Replacements in a nanobody directed at TonB

The target was the energy transducer TonB from Paracoccaceae, possibly a single domain of it: MGSASTDAMSSVIELRAHMRPDGGVERVEMLSANGPSEAGNRTAYETARRAVMRCAQNGALPADKYEQWQQIDMTFDYNAMRLR

The starting binder was a nanobody of 125 residues: QVQLVESGGGSVQAGGSLRLSCAASGNTGSIYAMGWFRQGPGKEREGVASINLGVGITYYTDSVKGRFTISQDNAKNTIYLQMNSLKPEDTAMYFCAGSVLGGIVLHHPGQVNYWGRGTQVTVSS

Computed backbone of the complex, before any changes:
Amino acid sequence: MGSASTDAMSSVIELRAHMRPDGGVERVEMLSANGPSEAGNRTAYETARRAVMRCAQNGALPADKYEQWQQIDMTFDYNAMRLR
Amino acid sequence: QVQLVESGGGSVQAGGSLRLSCAASGNTGSIYAMGWFRQGPGKEREGVASINLGVGITYYTDSVKGRFTISQDNAKNTIYLQMNSLKPEDTAMYFCAGSVLGGIVLHHPGQVNYWGRGTQVTVSS
């Protein structure tokens, strides 16, 4: 049984955020994952989902353009980050 | 009081590559996301790619997915856009963008607080 957190660092996850009209996130759907294990992919997905839920609480999106942002497809990849 | 300065634009033949850079200076601590928008002749400005600086979640418009890669170097307050397999339809003025309004990623011009002056990318067939 491999380490899910170690495998998660190799995962690239494609996500779809389903947005409420007020700018909050209704739910986050995993569209695909490419890591070495299912457990690692799930761990990476959960990390990304929590981060998306936190970010959306502060969103300011144009309400008259809701059709353009009601579903937002995104990528989560640890290698795209740089630490601050 | 944030300044965004783009570089790396130019002319290239189809199939070629370019790497754009955008350096942010000034009071950058409140910027949650940075990214790239582009505007072709007679078209509206559209999101291309962006990155949430705190979380590292990225966005790409469908037409560039798999060809363009956004990245960041927080030590320099700089983002990059690696553009591979360029096509004539990628020809546009590319603008660096930054936002303090909150959200997940930048994909709509209304989310943007700071724009760069733009850098031209021209892809000839």
């Amino acid at each position: 049984m491999g380490s899910a957190s170690t495998d998660a660092m190799s995962s690239v996850i494609e996500l779809r955020a389903h947005m409420r009209p007020d700018g909050g996130v209704e739910r986050v759907e995993m569209l695909s994952a490419n890591g070495p294990s299912e457990a690692g992919n799930r761990t990476a997905y959960e990390t990304a989902r929590r981060a998306v839920m936190r970010c959306a609480q502060n969103g300011a999106l144009p309400a008259d353009k809701y059709e353009q942002w009601q579903q937002i497809d995104m990528t989560f990849d640890y290698n795209a980050m740089r630490l601050r | 009081q944030v300044q965004l300065v783009e570089s790396g634009g130019g002319s290239v033949q189809a199939g070629g590559s370019l790497r754009l850079s955008c350096a942010a200076s000034g009071n950058t601590g409140s910027i949650y996301a940075m990214g790239w928008f582009r505007q072709g002749p007679g078209k509206e400005r559209e999101g291309v790619a962006s990155i949430n600086l705190g979380v590292g979640i990225t966005y790409y418009t469908d037409s560039v997915k798999g060809r363009f890669t956004i990245s960041q170097d927080n030590a320099k307050n700089t983002i990059y856009l690696q553009m591979n397999s360029l096509k004539p339809e990628d020809t546009a003025m590319y603008f660096c963008a930054g936002s303090v309004l909150g959200g997940i990623v930048l994909h709509h011009p209304g989310q943007v607080n700071y724009w760069g002056r733009g850098t031209q990318v021209t892809v000839s067939s």

The site combined a helical face bearing Ala51 and Val52, a loop running from Cys55 past Leu61 and Pro62, a short helix with Gln68 and Trp69, and a strand from Ile72 to Phe76. The nanobody's CDR2 lay against the helical face and hydrogen-bonded to the strand at Thr75. Its CDR3 reached from the target's Val52 and Met74 across to Pro62 and Trp69. Residues are numbered sequentially along each chain, not by an antibody scheme.

Every structure described here, and every gain, loss or lack of change, was estimated by computation rather than measured. Each round was made on the best design so far, called the working design, and compared with it.

Round 1. In CDR2, Ile57 was changed to Thr and Tyr59 to Arg. The isoleucine had rested against the target's Val52 and Met74, while the tyrosine only grazed its Asp73. Predicted binding was reduced, and the pair was dropped. The variant could not be placed reliably on the target. A hydroxyl group may have been unwelcome between two nonpolar side chains, but the arginine could also have been responsible.

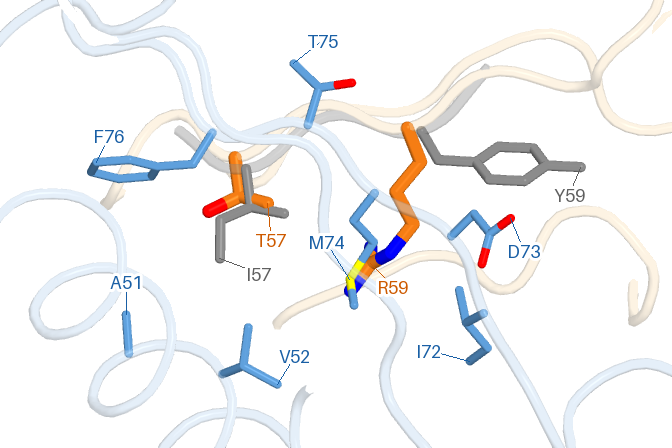
Ile57 to Thr and Tyr59 to Arg, overlaid on the earlier pose near the target's Val52, Asp73 and Met74, with old side chains gray, new ones orange and target residues blue. These views use one predicted model apiece and draw its polar contacts as dashes; the text counts only contacts that most of the models share.

Round 2. Gly103 to Leu added a side chain in CDR3, where the glycine had brushed the target's Cys55 and Gly59. The replacement was expected to hurt and was not kept. No dependable model of the complex emerged. Glycine takes little room and permits backbone turns that other residues resist, and either property may have mattered this close to the target's loop.

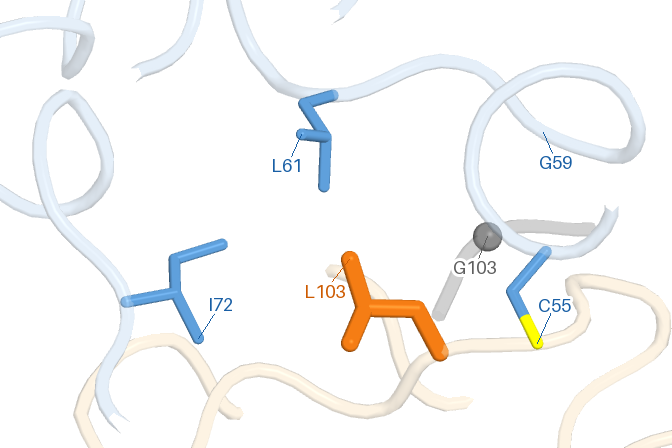
Gly103 to Leu beside the target's Cys55, Gly59 and Leu61.

Round 3. Three replacements came together: Val55 to Tyr in CDR2, and Gly103 to Asp and His108 to Gly in CDR3. On the target, the valine had touched Ala51, the glycine had skimmed the Cys55 loop, and the histidine had lain against Pro62 while hydrogen-bonding to Gln68. The combination reduced predicted binding and was discarded. Its pose was uncertain. Crowding at position 55, the loss of Gly103 and the removal of the histidine ring were all plausible causes.

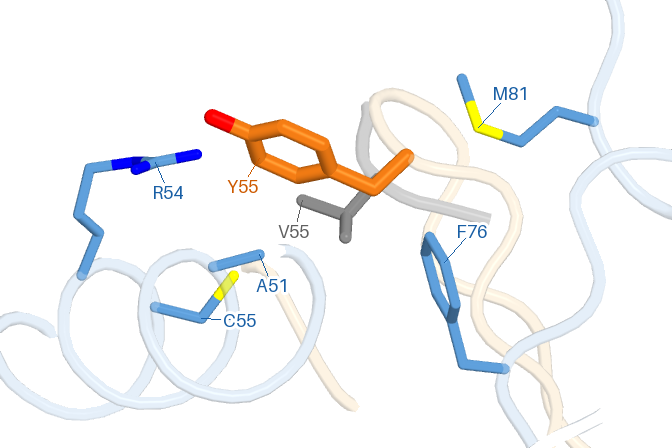
Val55 to Tyr, overlaid on the earlier pose near the target's Ala51, Cys55 and Phe76.

Round 4. Tyr59 to Arg was paired with Gly103 to Trp. Both old residues had made only glancing contact with the target, the first at Asp73 and the second at Cys55 and Gly59. Predicted binding was reduced, so the starting sequence stayed. Again there was no trustworthy pose. If leucine was too large for position 103, tryptophan probably was too, although the arginine's part remained unknown.

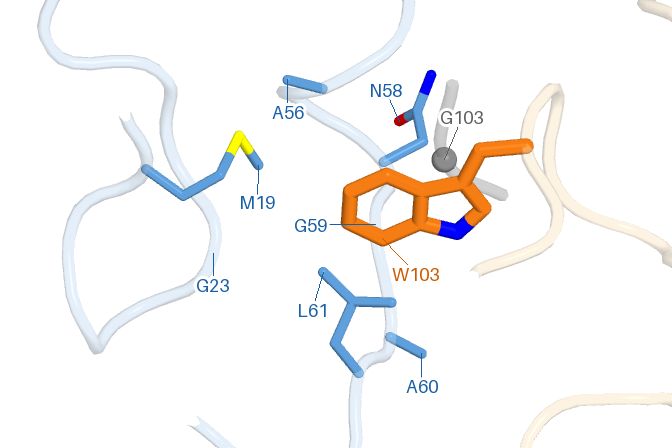
Gly103 to Trp, overlaid on the earlier pose near the target's Ala56, Gly59 and Leu61.

Round 5. Tyr59 to Leu was combined with two CDR3 replacements, Leu101 to Ser and Gly102 to Tyr. The tyrosine had sat at the edge of the target's Asp73, and the other two had lightly touched its loop around Asn58 and Gly59. The set was expected to hurt and was rejected. No binding position could be assigned with confidence. Such sparse original contacts did not explain the loss, though a changed CDR3 shape might.

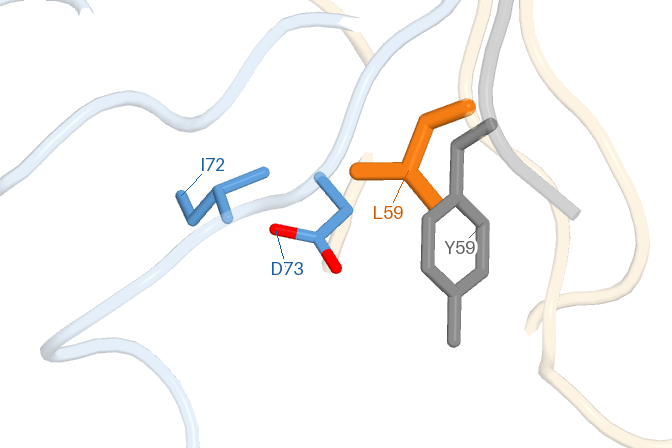
Tyr59 to Leu near the target's Ile72 and Asp73.

Round 6. Ile57 to Val removed one carbon from the CDR2 side chain that met the target's Val52 and Met74. Predicted binding was essentially unchanged, and isoleucine was retained. The valine kept the contact with Met74 and exchanged Val52 for the target's Phe76. This nonpolar patch apparently accepted either branched hydrocarbon side chain.

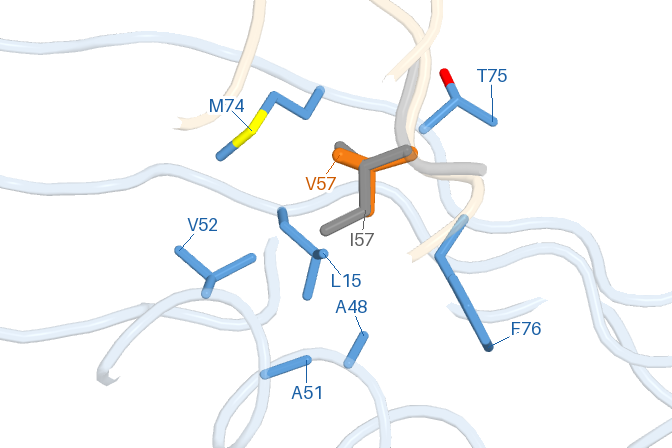
Ile57 to Val among the target's Val52, Met74 and Phe76.

Round 7. The replacements were Tyr59 to Leu, Gly102 to Leu and Gly103 to Lys. The tyrosine had been marginally in contact with the target's Asp73, and the two glycines with its loop around Gly59. Predicted binding was reduced, and none was kept. The model gave no firm placement. Every variant lacking Gly103 had now fared poorly, whether the new residue was nonpolar, acidic or basic. This suggested a need for glycine itself, though only leucine had been tested alone.

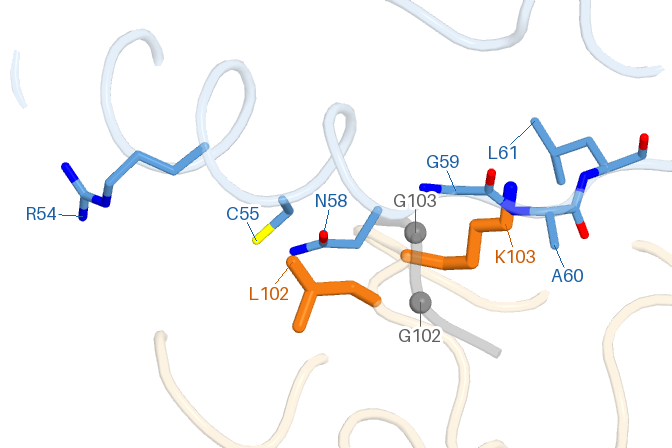
Gly103 to Lys and Gly102 to Leu, overlaid on the earlier pose near the target's Cys55, Asn58 and Gly59.

Round 8. Val55 to Gly removed the CDR2 side chain that had leaned on the target's Ala51. This was expected to hurt, and valine stayed. The complex could no longer be modelled convincingly. The valine may have supplied a small nonpolar contact, or restrained a loop that became too flexible with glycine.

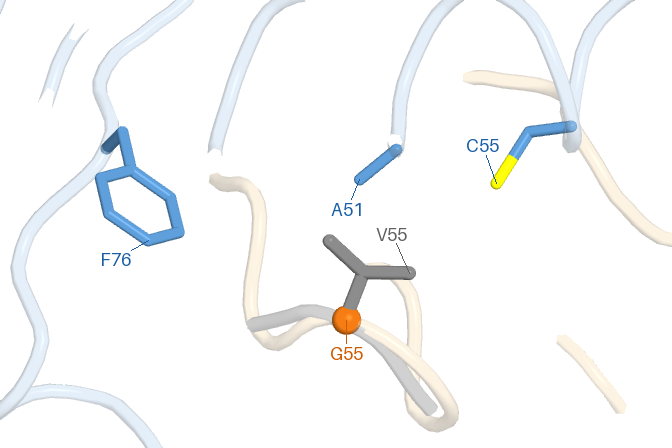
Val55 to Gly, overlaid on the earlier pose near the target's Ala51, Cys55 and Phe76.

Round 9. In CDR3, Leu101 to Phe accompanied Ile104 to Leu. Leu101 had skirted the target's Asn58 to Ala60, whereas Ile104 had nestled among its Met19, Val52, Ala56 and Met74. Predicted binding was reduced, and the pair was set aside. No reliable pose was found. Leucine branches farther from the backbone than isoleucine and may have fitted that hollow less well, but the added ring at 101 could not be excluded as the cause.

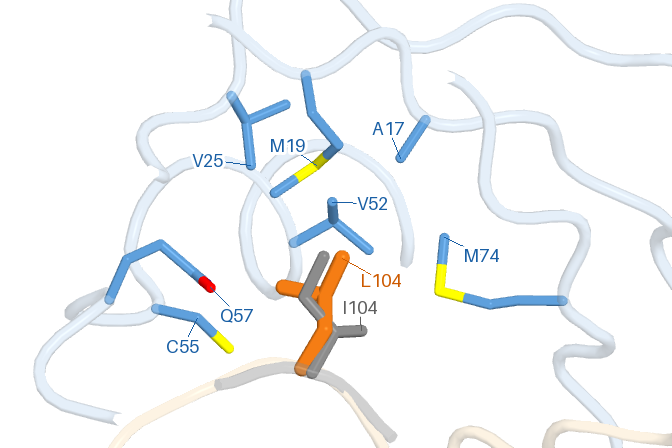
Ile104 to Leu among the target's Met19, Val52 and Met74.

Round 10. His108 to Phe altered the CDR3 ring that had touched the target's Pro62 and hydrogen-bonded to its Gln68. Predicted binding was greatly improved, and this variant became the working design. The phenylalanine gave up the hydrogen bond but lay against the target's Leu61, Pro62, Lys65, Gln68 and Trp69. A pocket lined by leucine, proline and tryptophan probably suited a nonpolar ring better than a polar one. Elsewhere, the binder's Tyr32 and Asn52 gained contacts with the target's Cys55, while Val55 and His107 parted from the target's Ala51 and Ile72, respectively.

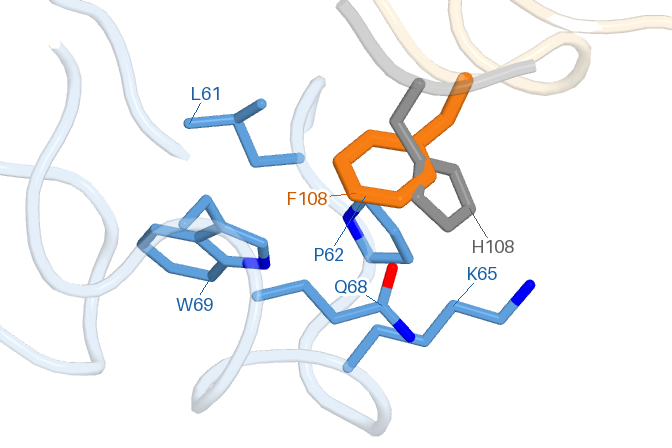
His108 to Phe among the target's Leu61, Pro62, Lys65, Gln68 and Trp69.

Round 11. Gly54 to Glu and Thr58 to Gln in CDR2 were joined by Gly102 to Ser in CDR3. Gly54 had grazed the target's Met81, and Gly102 its Gln57 and Ala60. Thr58 had made two hydrogen bonds to the backbone of the target's Thr75. Predicted binding was about the same, so the working design stood. The glutamine kept the backbone-to-backbone bond, reached the backbone of the target's Asp77 and touched its Ala80. The glutamate and serine remained peripheral. Lost contacts, including those of the binder's Tyr32 with the target's Cys55, may have offset the gains.

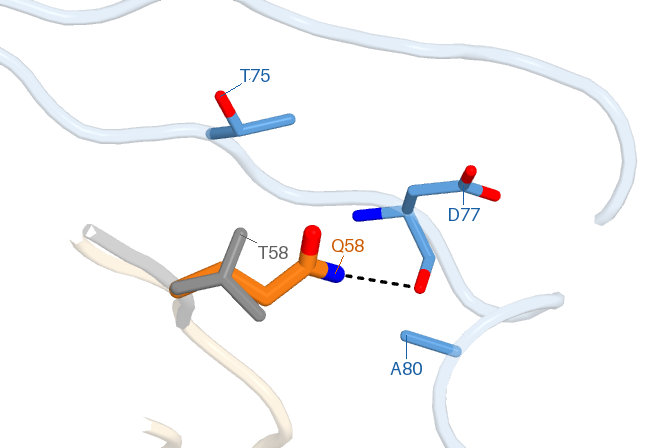
Thr58 to Gln beside the target's Thr75, Asp77 and Ala80.

Round 12. Gly54 to Val, Gly102 to Tyr and Phe108 to Trp each added bulk. The glycines had been on the fringe of the interface, while the phenylalanine had occupied the target's Leu61, Pro62 and Trp69 pocket. Predicted binding was sharply reduced, and the set was abandoned. Tryptophan touched the same residues as phenylalanine, the valine made no lasting contact, and the tyrosine only skimmed the target's loop. The binder's Tyr32 and Asn52 lost the target's Cys55. Extra bulk may have shifted the binder, but the contacts did not identify which replacement was responsible.

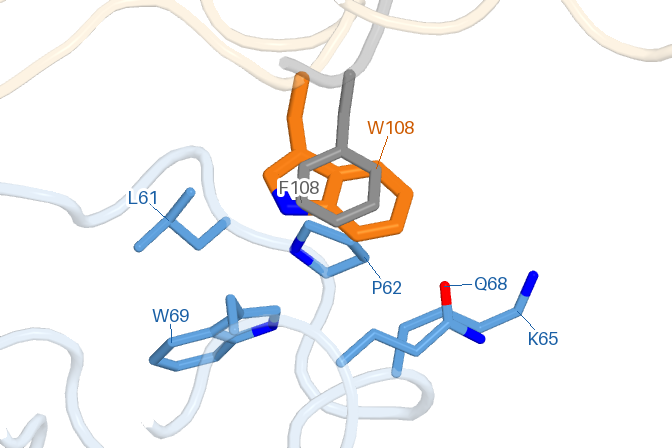
Phe108 to Trp among the target's Leu61, Pro62 and Trp69.

Round 13. Gly56 to Ala in CDR2 was combined with Thr58 to Gln and Gly102 to Ser. Gly56 and Thr58 had formed backbone hydrogen bonds with the target's Asp77 and Thr75, respectively, and Gly102 had lain lightly against its loop. The combination improved predicted binding and became the working design. Ala56 kept its backbone bond and set its methyl group against the target's Phe76 and Tyr78. Gln58 again reached the target's Asp77 and Ala80, Ser102 stayed marginal, and several contacts with the target's Cys55 disappeared. Comparison with round 11 pointed to the alanine as filling a small nonpolar gap. That round also carried Glu54, however, so the alanine's effect was not isolated.

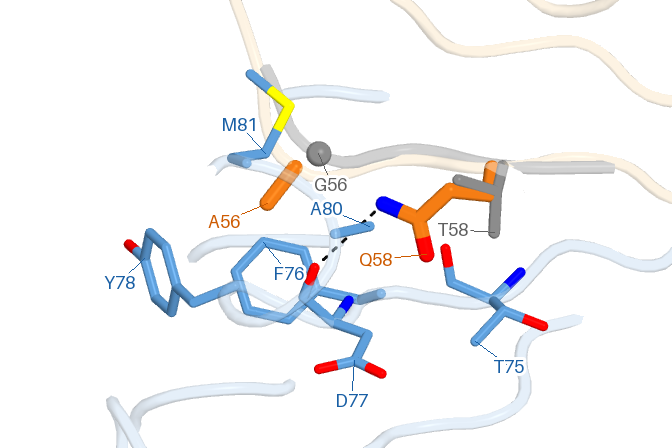
Gly56 to Ala and Thr58 to Gln along the target's Thr75, Phe76, Asp77, Tyr78 and Ala80.

Round 14. Ser99 to Asn changed a CDR3 residue that had no persistent contact with the target. The replacement left predicted binding unchanged and was not adopted. The asparagine also stayed clear of the interface, which probably explained why exchanging these small polar residues mattered little.

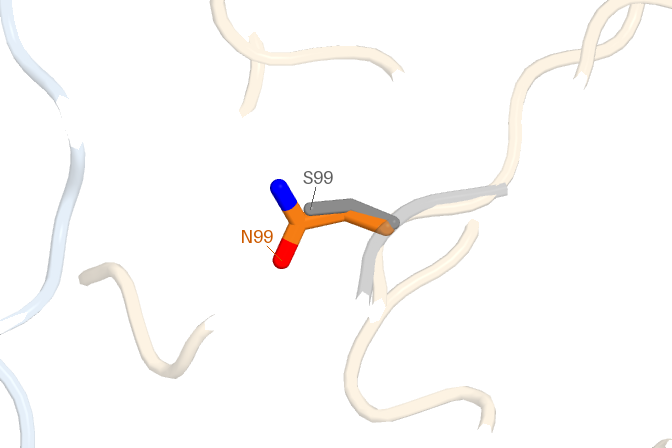
Ser99 to Asn, with no target residue near enough to be drawn.

Round 15. Ile51 to Met and Leu53 to Phe in CDR2 came with Val105 to Met in CDR3. On the target, Ile51 had touched Ala80 and Met81, Leu53 had brushed Met81, and Val105 had rested on Ile72 and Met74. Predicted binding was little changed, and the set was not carried forward. The binder's Met51 kept only Ala80, its Met105 kept only Ile72, and Phe53 made no stable contact. These surfaces seemed to tolerate other nonpolar side chains without rewarding extra length.

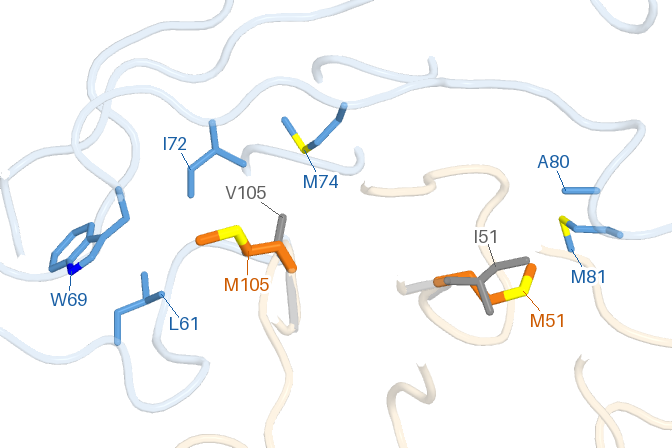
Val105 to Met and Ile51 to Met near the target's Ile72, Met74, Ala80 and Met81.

Round 16. Leu101 to Gly and His107 to Ile both fell in CDR3. The leucine had lain on the target's Ala60, while the histidine no longer made steady contact. Predicted binding was improved, and both were kept. Ile107 settled against the target's Ile72, and Gly101 was out of contact. The backbones of the binder's Ile104 and Val105 gained hydrogen bonds to the target's Gln57, and its Gln111 met the target's Leu61. Ile104 lost the target's Met19 and Met74, and Val105 lost its Ile72. Glycine may have let the loop reseat while isoleucine supplied a nonpolar contact, but their contributions could not be separated.

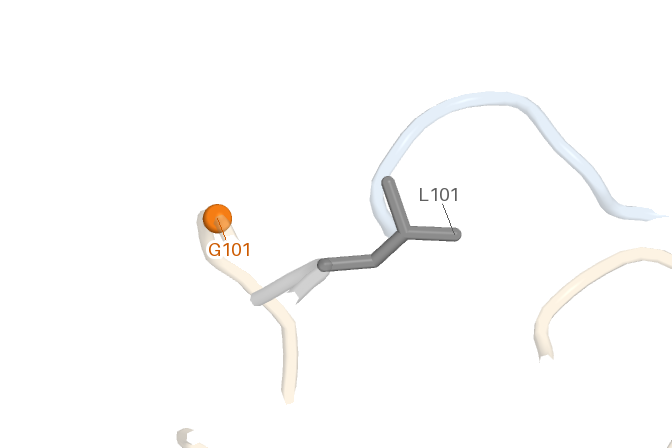
Leu101 to Gly, with the old binder overlaid on the new pose and no target residue near enough to be drawn.

The best design overall was the one from round 16: QVQLVESGGGSVQAGGSLRLSCAASGNTGSIYAMGWFRQGPGKEREGVASINLGVAIQYYTDSVKGRFTISQDNAKNTIYLQMNSLKPEDTAMYFCAGSVGSGIVLIFPGQVNYWGRGTQVTVSS

It carried Gly56 to Ala, Thr58 to Gln, Leu101 to Gly, Gly102 to Ser, His107 to Ile and His108 to Phe. Its predicted binding was greatly improved over the start, and its interface was modelled with confidence. The framework also took part. The binder's Gln72 made a backbone hydrogen bond with the target's Ala80, and its Glu44 formed a salt bridge with the target's Lys65. Its Arg19 lay near the target's Arg82, a possibly unfavorable meeting of like charges.

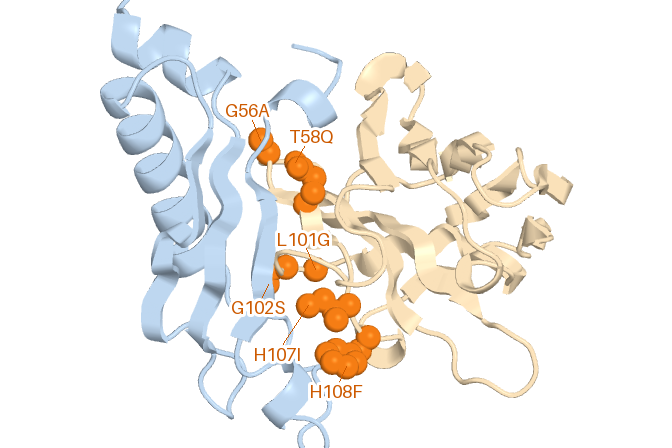
The final complex, with the target pale blue, the binder pale orange and the side chains that differ from the start as orange spheres.

The predictions favored a binder that combined well-fitted nonpolar side chains with backbone hydrogen bonds. The clearest preference was for phenylalanine at 108, in the target's Leu61, Pro62 and Trp69 pocket. Branched nonpolar residues at 104, 105 and 107 covered the target's Val52, Met74 and Ile72, while the CDR3 backbone bonded to its Gln57. In CDR2, the favored arrangement was alanine at 56 against the target's Phe76 and Tyr78, isoleucine or valine at 57 on its Met74, and glutamine at 58, with hydrogen bonds to the backbone of its Thr75 and Asp77.

The predictions argued against replacing Gly103 or stripping the side chain from Val55. Less certainly, since these came only in combinations, they also disfavored large residues at 102, tryptophan at 108, and replacement of Tyr59 or Ile104.